Substitutions in a minibinder against FAD assembly factor SdhE

A methionine on one helix of SdhE, the FAD assembly factor of Alphaproteobacteria, is surrounded by side chains from two helices of the 89-residue minibinder examined here. All structures and outcomes below are computed predictions, not measurements.

Target sequence: MDQETRKKLHYRAWHRGTREADMMVGGFFDTYSSNWDADQITWFERLLMEQDVDIMGWAMGTINVPSSFEGDMMNLFKRLDFIKLVDELQNISKD

Starting binder: SVKYHPEEIAEYRRKTRFLRYVIRRLVRELRELRRSGGASEEDLELVRGSIRYLRGILRQIVRYFAGQPEVRDLNRRYRKFLREVRRVL

This is the structural model for those sequences.
């Protein structure tokens, strides 16, 4: 992925408008995007065009995933292993 | 016994932990907005709507895993949490 595309996708991923959507979409991008091929980049660009409530429902398993999004990328997204919770990470505060 | 893959249990733990985290932050925000007295009804309803939506997701996940022994104690704590959140709304 070229640097210009990476910067654009990073911005879009982290500026969803809610903290939970930022953490899910932005966290996924930051964790897994480094070695994405063109199909994976396209899949993510399509995800960015969707409504956050749908993205959340798909990831949490409360809304059926559309066939157009099914596959290894959605399965990886649903693992939700890329979110770093602030309170746990902020245990680095100067206690 | 109910057969769940270890991966499904791990996903359950990550999903519920994330949802609780976000809901707690939104409840704190709602309480601050109410205390300040400066928030519009529209602002309050936006936050309540978000809490209600995420609480609904958490409740569905907890119910899906209700028969799973590995998360029995965690489910009980989440059911209590869900009731507490309901009272704030």
């Amino acid at each position: 992925m070229d640097q210009e595309t990476r910067k654009k996708l990073h911005y879009r991923a982290w500026h969803r408008g809610t903290r939970e959507a930022d953490m899910m979409v932005g966290g996924f991008f930051d964790t897994y995007s480094s070695n994405w091929d063109a199909d994976q980049i396209t899949w993510f660009e399509r995800l960015l065009m969707e409504q956050d409530v749908d993205i959340m429902g798909w990831a949490m398993g409360t809304i059926n995933v559309p066939s157009s999004f099914e596959g290894d990328m959605m399965n990886l997204f649903k693992r939700l292993d890329f979110i770093k919770l602030v309170d746990e990470l902020q245990n680095i505060s100067k206690d | 016994s109910v057969k769940y893959h270890p991966e499904e249990i791990a996903e359950y733990r990550r999903k519920t932990r994330f949802l609780r985290y976000v809901i707690r932050r939104l409840v704190r925000e709602l309480r601050e907005l109410r205390r300040s007295g400066g928030a519009s009804e529209e602002d309050l309803e936006l936050v309540r709507g978000s809490i209600r939506y995420l609480r609904g997701i958490l409740r569905q996940i907890v119910r899906y895993f209700a028969g799973q022994p590995e998360v029995r104690d965690l489910n009980r704590r989440y059911r209590k949490f869900l009731r507490e959140v309901r009272r704030v709304l």

That methionine, target Met60, meets Lys15, Phe18 and Leu19 from binder helix 1 and Ile57 and Ile61 from helix 2. Helix 1 runs across the site from target Arg79 to target Arg19. Each variant is made from, and compared with, the best design so far, called the baseline.

(1) The K15A/L54I variant loses much of its predicted affinity. In the baseline, binder Lys15 rests against target Met60, while Leu54 on helix 2 grazes target Glu20 and Met56. The variant cannot be placed reliably on the target, and the effects of the two substitutions cannot be separated.

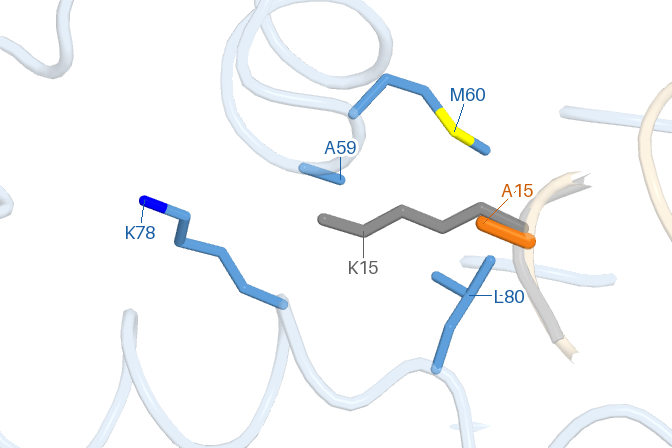
K15A overlaid on the earlier pose near target Ala59, Met60, Lys78 and Leu80, with the old side chain gray, the new one orange and target residues blue. Only one of the repeated predictions is pictured each time, with dashes for its possible hydrogen bonds; some don't hold up in repeat predictions, and the text doesn't count them.

(2) Relative to the baseline, F18M sharply lowers predicted affinity. Binder Phe18 sits among target Glu20, Met23, Met24, Met56, Met60, Leu80 and Ile83. Methionine yields no dependable pose, suggesting that a flexible chain fills this largely hydrophobic pocket less well than a rigid ring.

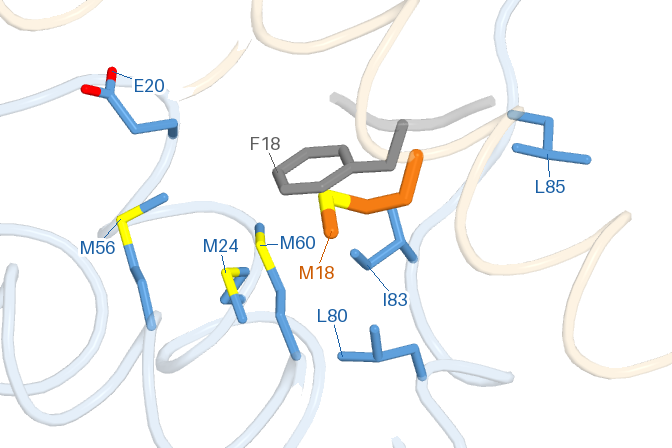
F18M among target Glu20, Met24, Met56, Met60, Leu80 and Ile83.

(3) Swapped into the baseline, R25M and I61R severely impair modelled binding. Binder Arg25 originally lies against target Arg19, and Ile61 against target Met60; the variant's placement is uncertain. A charge beside Met60 may outweigh any relief of repulsion at Arg19, although neither substitution is tested alone.

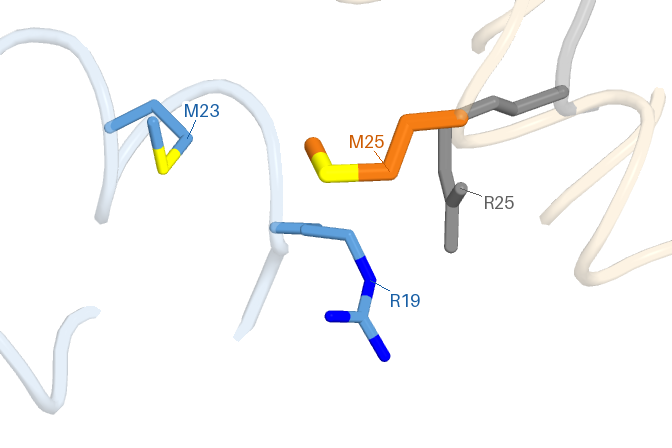
R25M with target Arg19 and Met23.

(4) The R17W variant is predicted to bind far more weakly. Arg17 on binder helix 1 lies along target Leu85 and forms a salt bridge with Glu88. Tryptophan is bulky and cannot pair charges, which may explain why no reliable complex emerges.

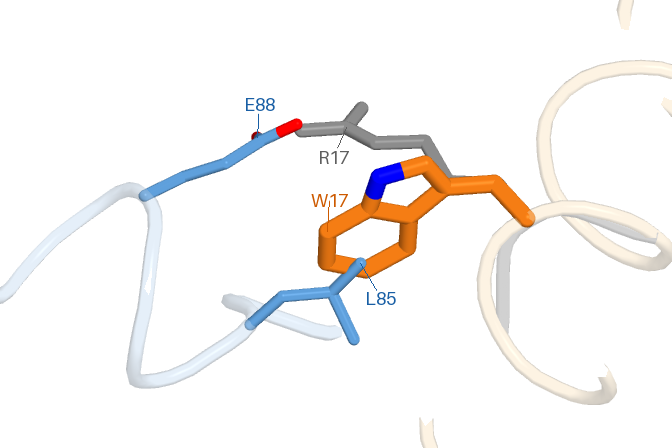
R17W overlaid on the earlier pose, with target Leu85 and Glu88.

(5) Against the baseline, R14T with Q60L greatly reduces computed affinity. Binder Arg14 hydrogen-bonds to the backbone of target Arg79 and contacts Asp81, while Gln60 on helix 2 meets target Thr62. The variant has no trustworthy pose. Threonine is probably too short for that hydrogen bond, but Q60L may also contribute.

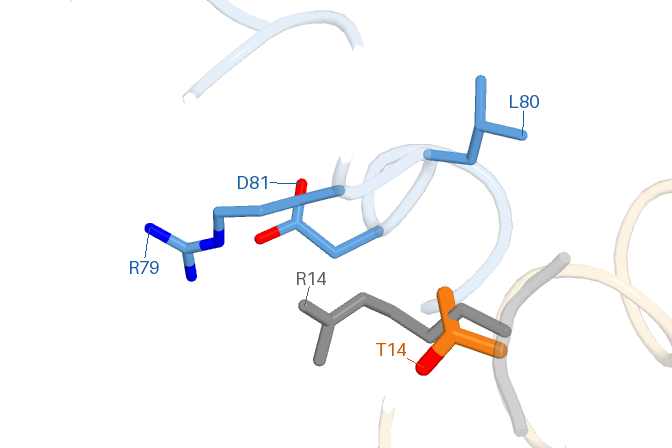
R14T with target Arg79, Leu80 and Asp81.

(6) Introducing R17I strongly impairs predicted binding. The pose is again unresolved, although isoleucine could in principle pack against target Leu85. Together with R17W, this suggests that hydrophobicity cannot replace a long, positive side chain near target Glu88.

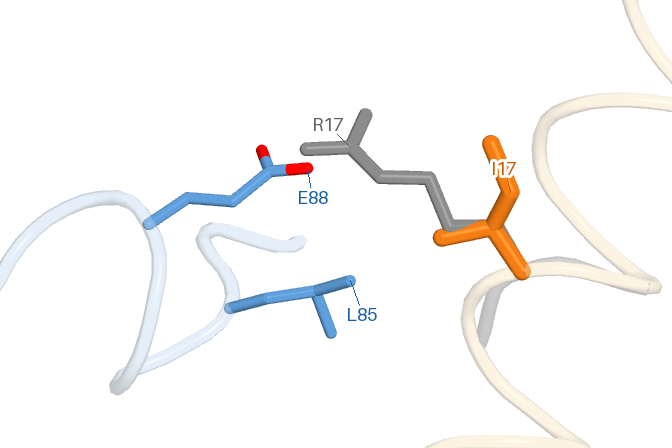
R17I overlaid on the earlier pose, with target Leu85 and Glu88.

(7) The L46R variant gains predicted affinity. Neither leucine nor arginine at this helix 2 position contacts the target consistently. Binder Lys15 newly reaches target Leu80, but the contacts offer no direct explanation for the gain. L46R is carried forward.

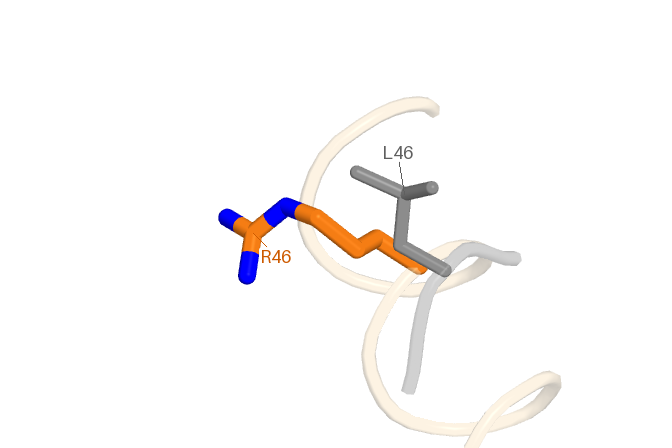
L46R, with no target residue close enough to be drawn.

(8) Compared with the new baseline, L26Y with I61L raises predicted affinity. Leu26 on binder helix 1 has no stable target contact, whereas Tyr26 lies against target Glu20 and hydrogen-bonds to it. Binder Leu61 retains the contact with target Met60. The hydrogen bond is a plausible cause, though it is not isolated, and both substitutions are kept.

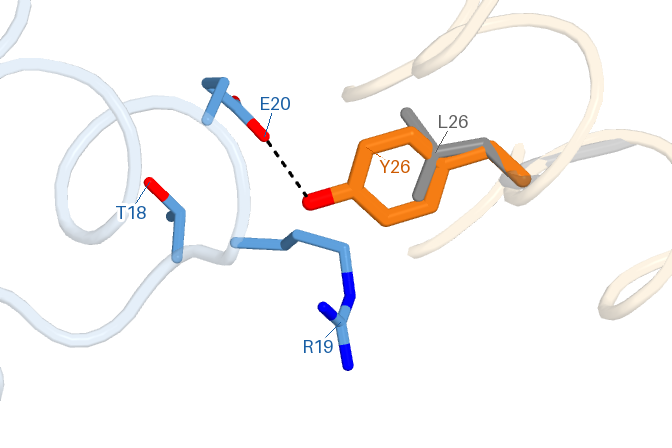
L26Y with target Thr18, Arg19 and Glu20.

(9) Placed in the baseline, E11K severely weakens modelled binding. Glu11 on binder helix 1 rests against target Arg79, which already has binder Arg14 nearby. The lysine variant has no reliable pose, plausibly because it crowds another positive charge into this region.

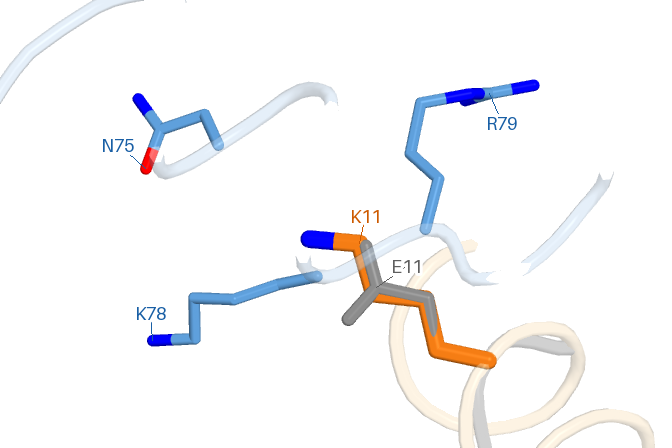
E11K overlaid on the earlier pose, with target Asn75, Lys78 and Arg79.

(10) The F18L variant shows a large loss of predicted affinity. Binder Phe18 occupies the pocket lined by target Met23, Met24, Met60, Leu80 and Ile83, whereas leucine leaves the complex poorly defined. As with methionine, hydrophobicity without the ring's size and shape appears insufficient.

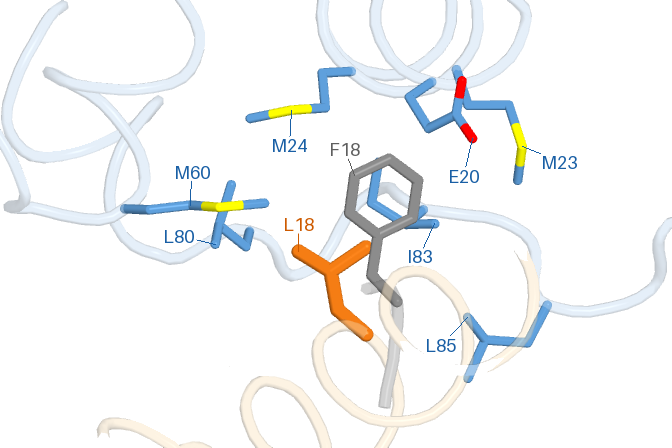
F18L among target Glu20, Met23, Met24, Met60, Leu80 and Ile83.

(11) Relative to the baseline, E7G with L19V sharply lowers computed affinity. Glycine gives up binder Glu7's marginal contact with target Arg79. Val19 still meets target Met60, but binder Phe18 loses target Leu80. Glycine and valine both favor helices less than the residues they replace, so either could unsettle helix 1; the modest contact changes hardly explain the size of the loss.

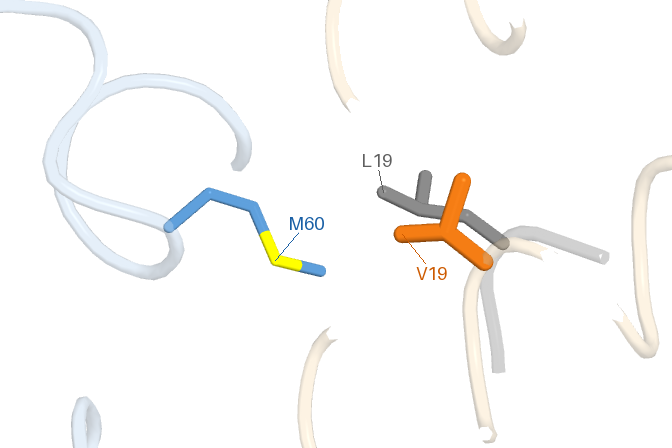
L19V with target Met60.

(12) Swapped in together, E11D and Y21K greatly impair predicted binding. Binder Glu11 contacts target Arg79, and Tyr21 covers target Met23, Leu85 and Asp87. The variant's own contacts are uncertain. The shorter reach of aspartate, the loss of a ring over a partly hydrophobic patch, or both may be responsible.

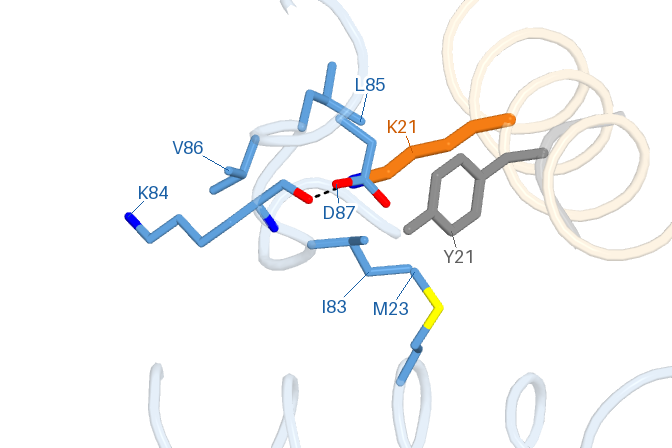
Y21K with target Met23, Ile83, Leu85, Val86 and Asp87.

(13) The R25D/Y64M variant gains predicted affinity. On binder helix 1, Asp25 replaces a like-charge encounter with target Arg19 by a salt bridge. On helix 2, Tyr64 only brushes target Gly61 and Thr62, and Met64 only Gly61. The charge reversal is the likelier cause, though untested alone, and both substitutions enter the baseline.

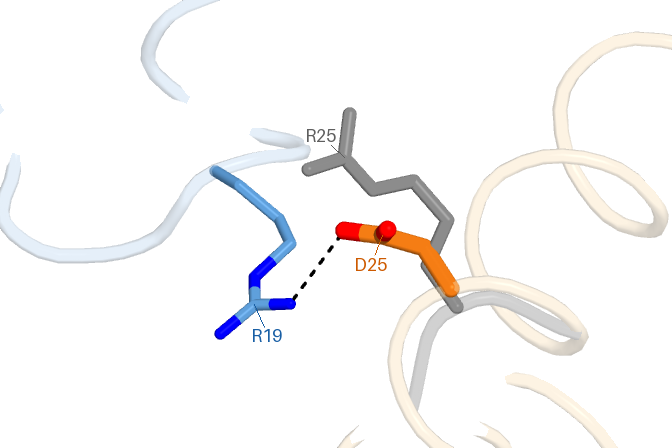
R25D with target Arg19.

(14) V22M with D73E keeps predicted affinity at about the baseline level. Binder Met22 retains valine's contacts with target Arg19 and Glu20 and adds Met23, while position 73 on helix 3 makes no lasting contact either way. The extra packing brings no evident benefit, and neither substitution is kept.

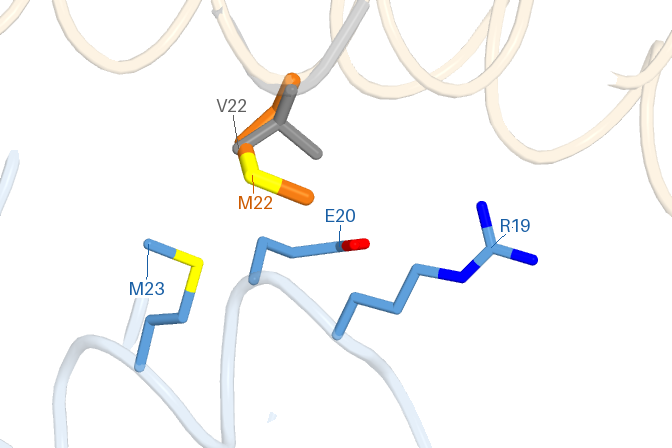
V22M with target Arg19, Glu20 and Met23.

(15) Introduced together, K15A and L61V leave modelled binding essentially unaltered. Binder Ala15 keeps target Met60 but loses Leu80 and a hydrogen bond to the Ala59 backbone. Val61 only skims target Met60 and Thr62, and binder Phe18 also loses Leu80. New contacts from binder Glu11, Arg14 and Met64 to target Lys78, Leu80 and Gly61, respectively, may compensate. This tolerance hints that L54I drives the loss in variant 1, although the backgrounds differ. The baseline stands.

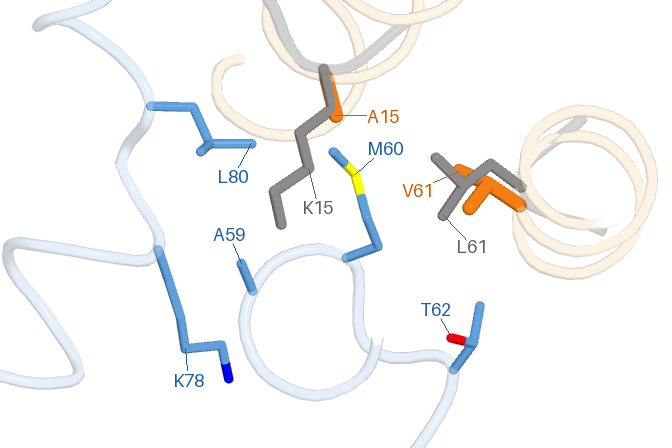
K15A and L61V with target Ala59, Met60, Thr62, Lys78 and Leu80.

(16) The Y26W/E29D variant loses predicted affinity. Binder Trp26 still contacts target Arg19 and hydrogen-bonds to Glu20, but lacks tyrosine's packing against Glu20. Binder Asp29 preserves Glu29's salt bridge to Arg19, and Asp25 gains packing there. A poorer ring fit or the shorter acid could account for the decline.

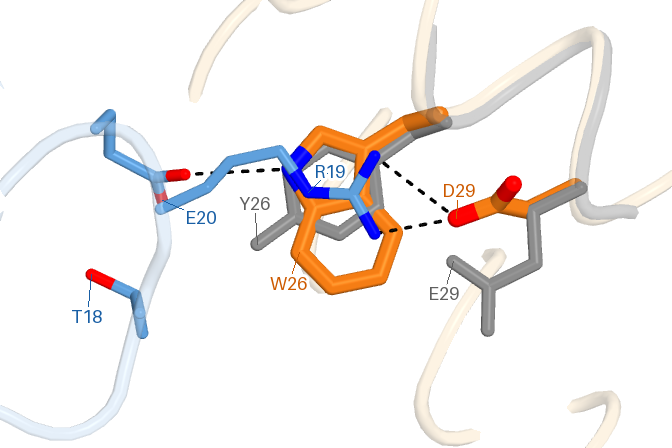
Y26W and E29D with target Thr18, Arg19 and Glu20.

(17) Against the baseline, F18H with L54V greatly lowers predicted affinity. Binder Phe18 fills the methionine-rich pocket and Leu54 now rests on target Glu20; the variant has no dependable placement. Histidine is aromatic but smaller and more polar, and valine is shorter than leucine, so either substitution may disrupt packing.

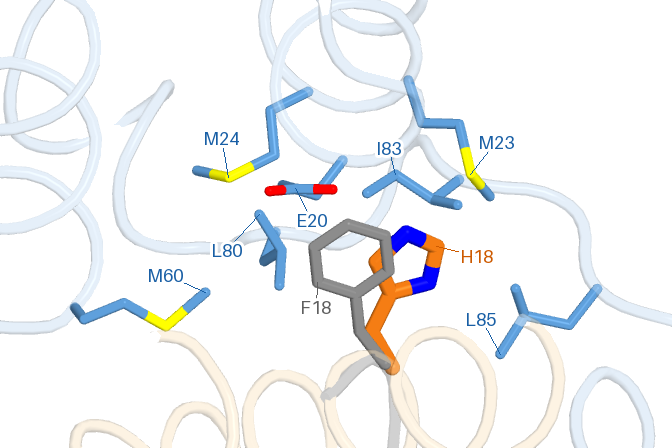
F18H overlaid on the earlier pose, among target Glu20, Met23, Met24, Met60, Leu80 and Ile83.

(18) Swapped into the baseline, R17K does not appreciably alter predicted binding. Binder Arg17 here contacts only target Leu85; lysine retains that contact and forms a salt bridge with target Glu88. Given the tryptophan and isoleucine results, a long, flexible, positive side chain seems to matter more than the bridge itself. Arg17 is retained.

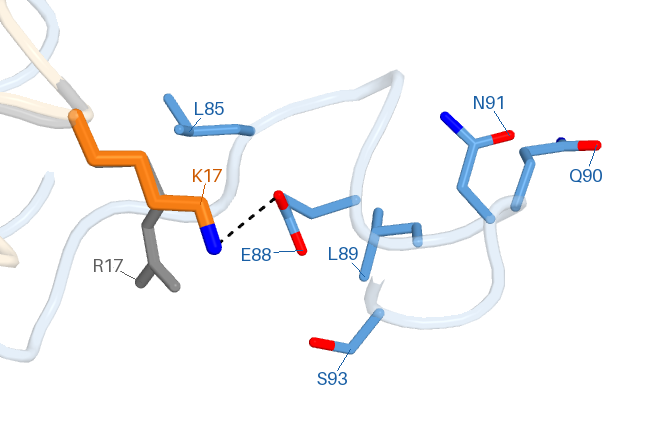
R17K with target Leu85, Glu88 and neighboring residues.

(19) The E7V variant roughly keeps its predicted affinity. Binder Glu7 forms a salt bridge with target Arg79 in this baseline, and valine makes no persistent contact. This peripheral bridge therefore appears dispensable, and the baseline is unchanged.

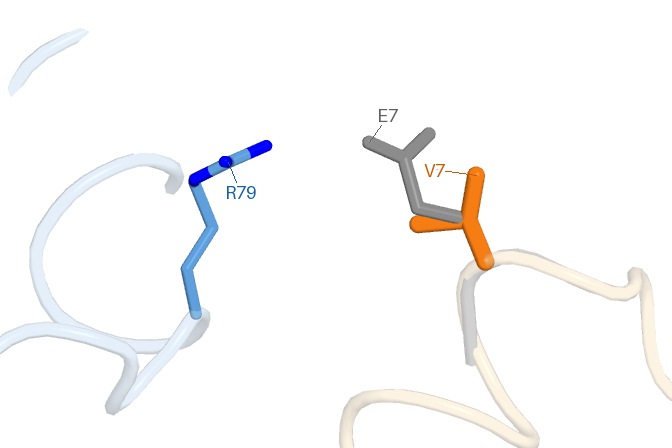
E7V with target Arg79.

The best design is variant 13, which carries R25D, L26Y, L46R, I61L and Y64M. It is predicted to bind far better than the starting design, and its interface is modelled with confidence.

Final binder: SVKYHPEEIAEYRRKTRFLRYVIRDYVRELRELRRSGGASEEDLERVRGSIRYLRGILRQLVRMFAGQPEVRDLNRRYRKFLREVRRVL

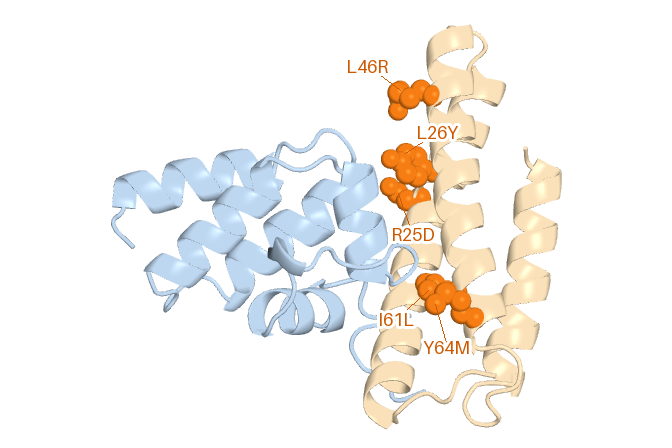
The final complex, with the target pale blue, the binder pale orange and side chains that differ from the start as orange spheres.

The predictions favor a binder anchored by Phe18 in the target's methionine-rich pocket, where neither methionine nor leucine serves. Around it, aliphatic residues at binder positions 19, 57 and 61 cover target Met60, Tyr21 covers target Met23 and Leu85, and Leu54 meets target Glu20. Support for these surrounding positions comes only from contacts and paired substitutions.

At the polar edges, the favored design sets binder Asp25 and Glu29 against target Arg19, Tyr26 against target Glu20, and Glu11 and Arg14 against the side chain and backbone of target Arg79. Binder position 17 suits arginine or lysine, and Arg46 helps for reasons the contacts do not reveal. Positions 7, 15 and 22 tolerate some change in the final background. The predictions argue against removing the ring at 18, placing a positive charge at 11 or using a hydrophobic residue at 17 and, less directly, against a charge beside target Met60 at position 61.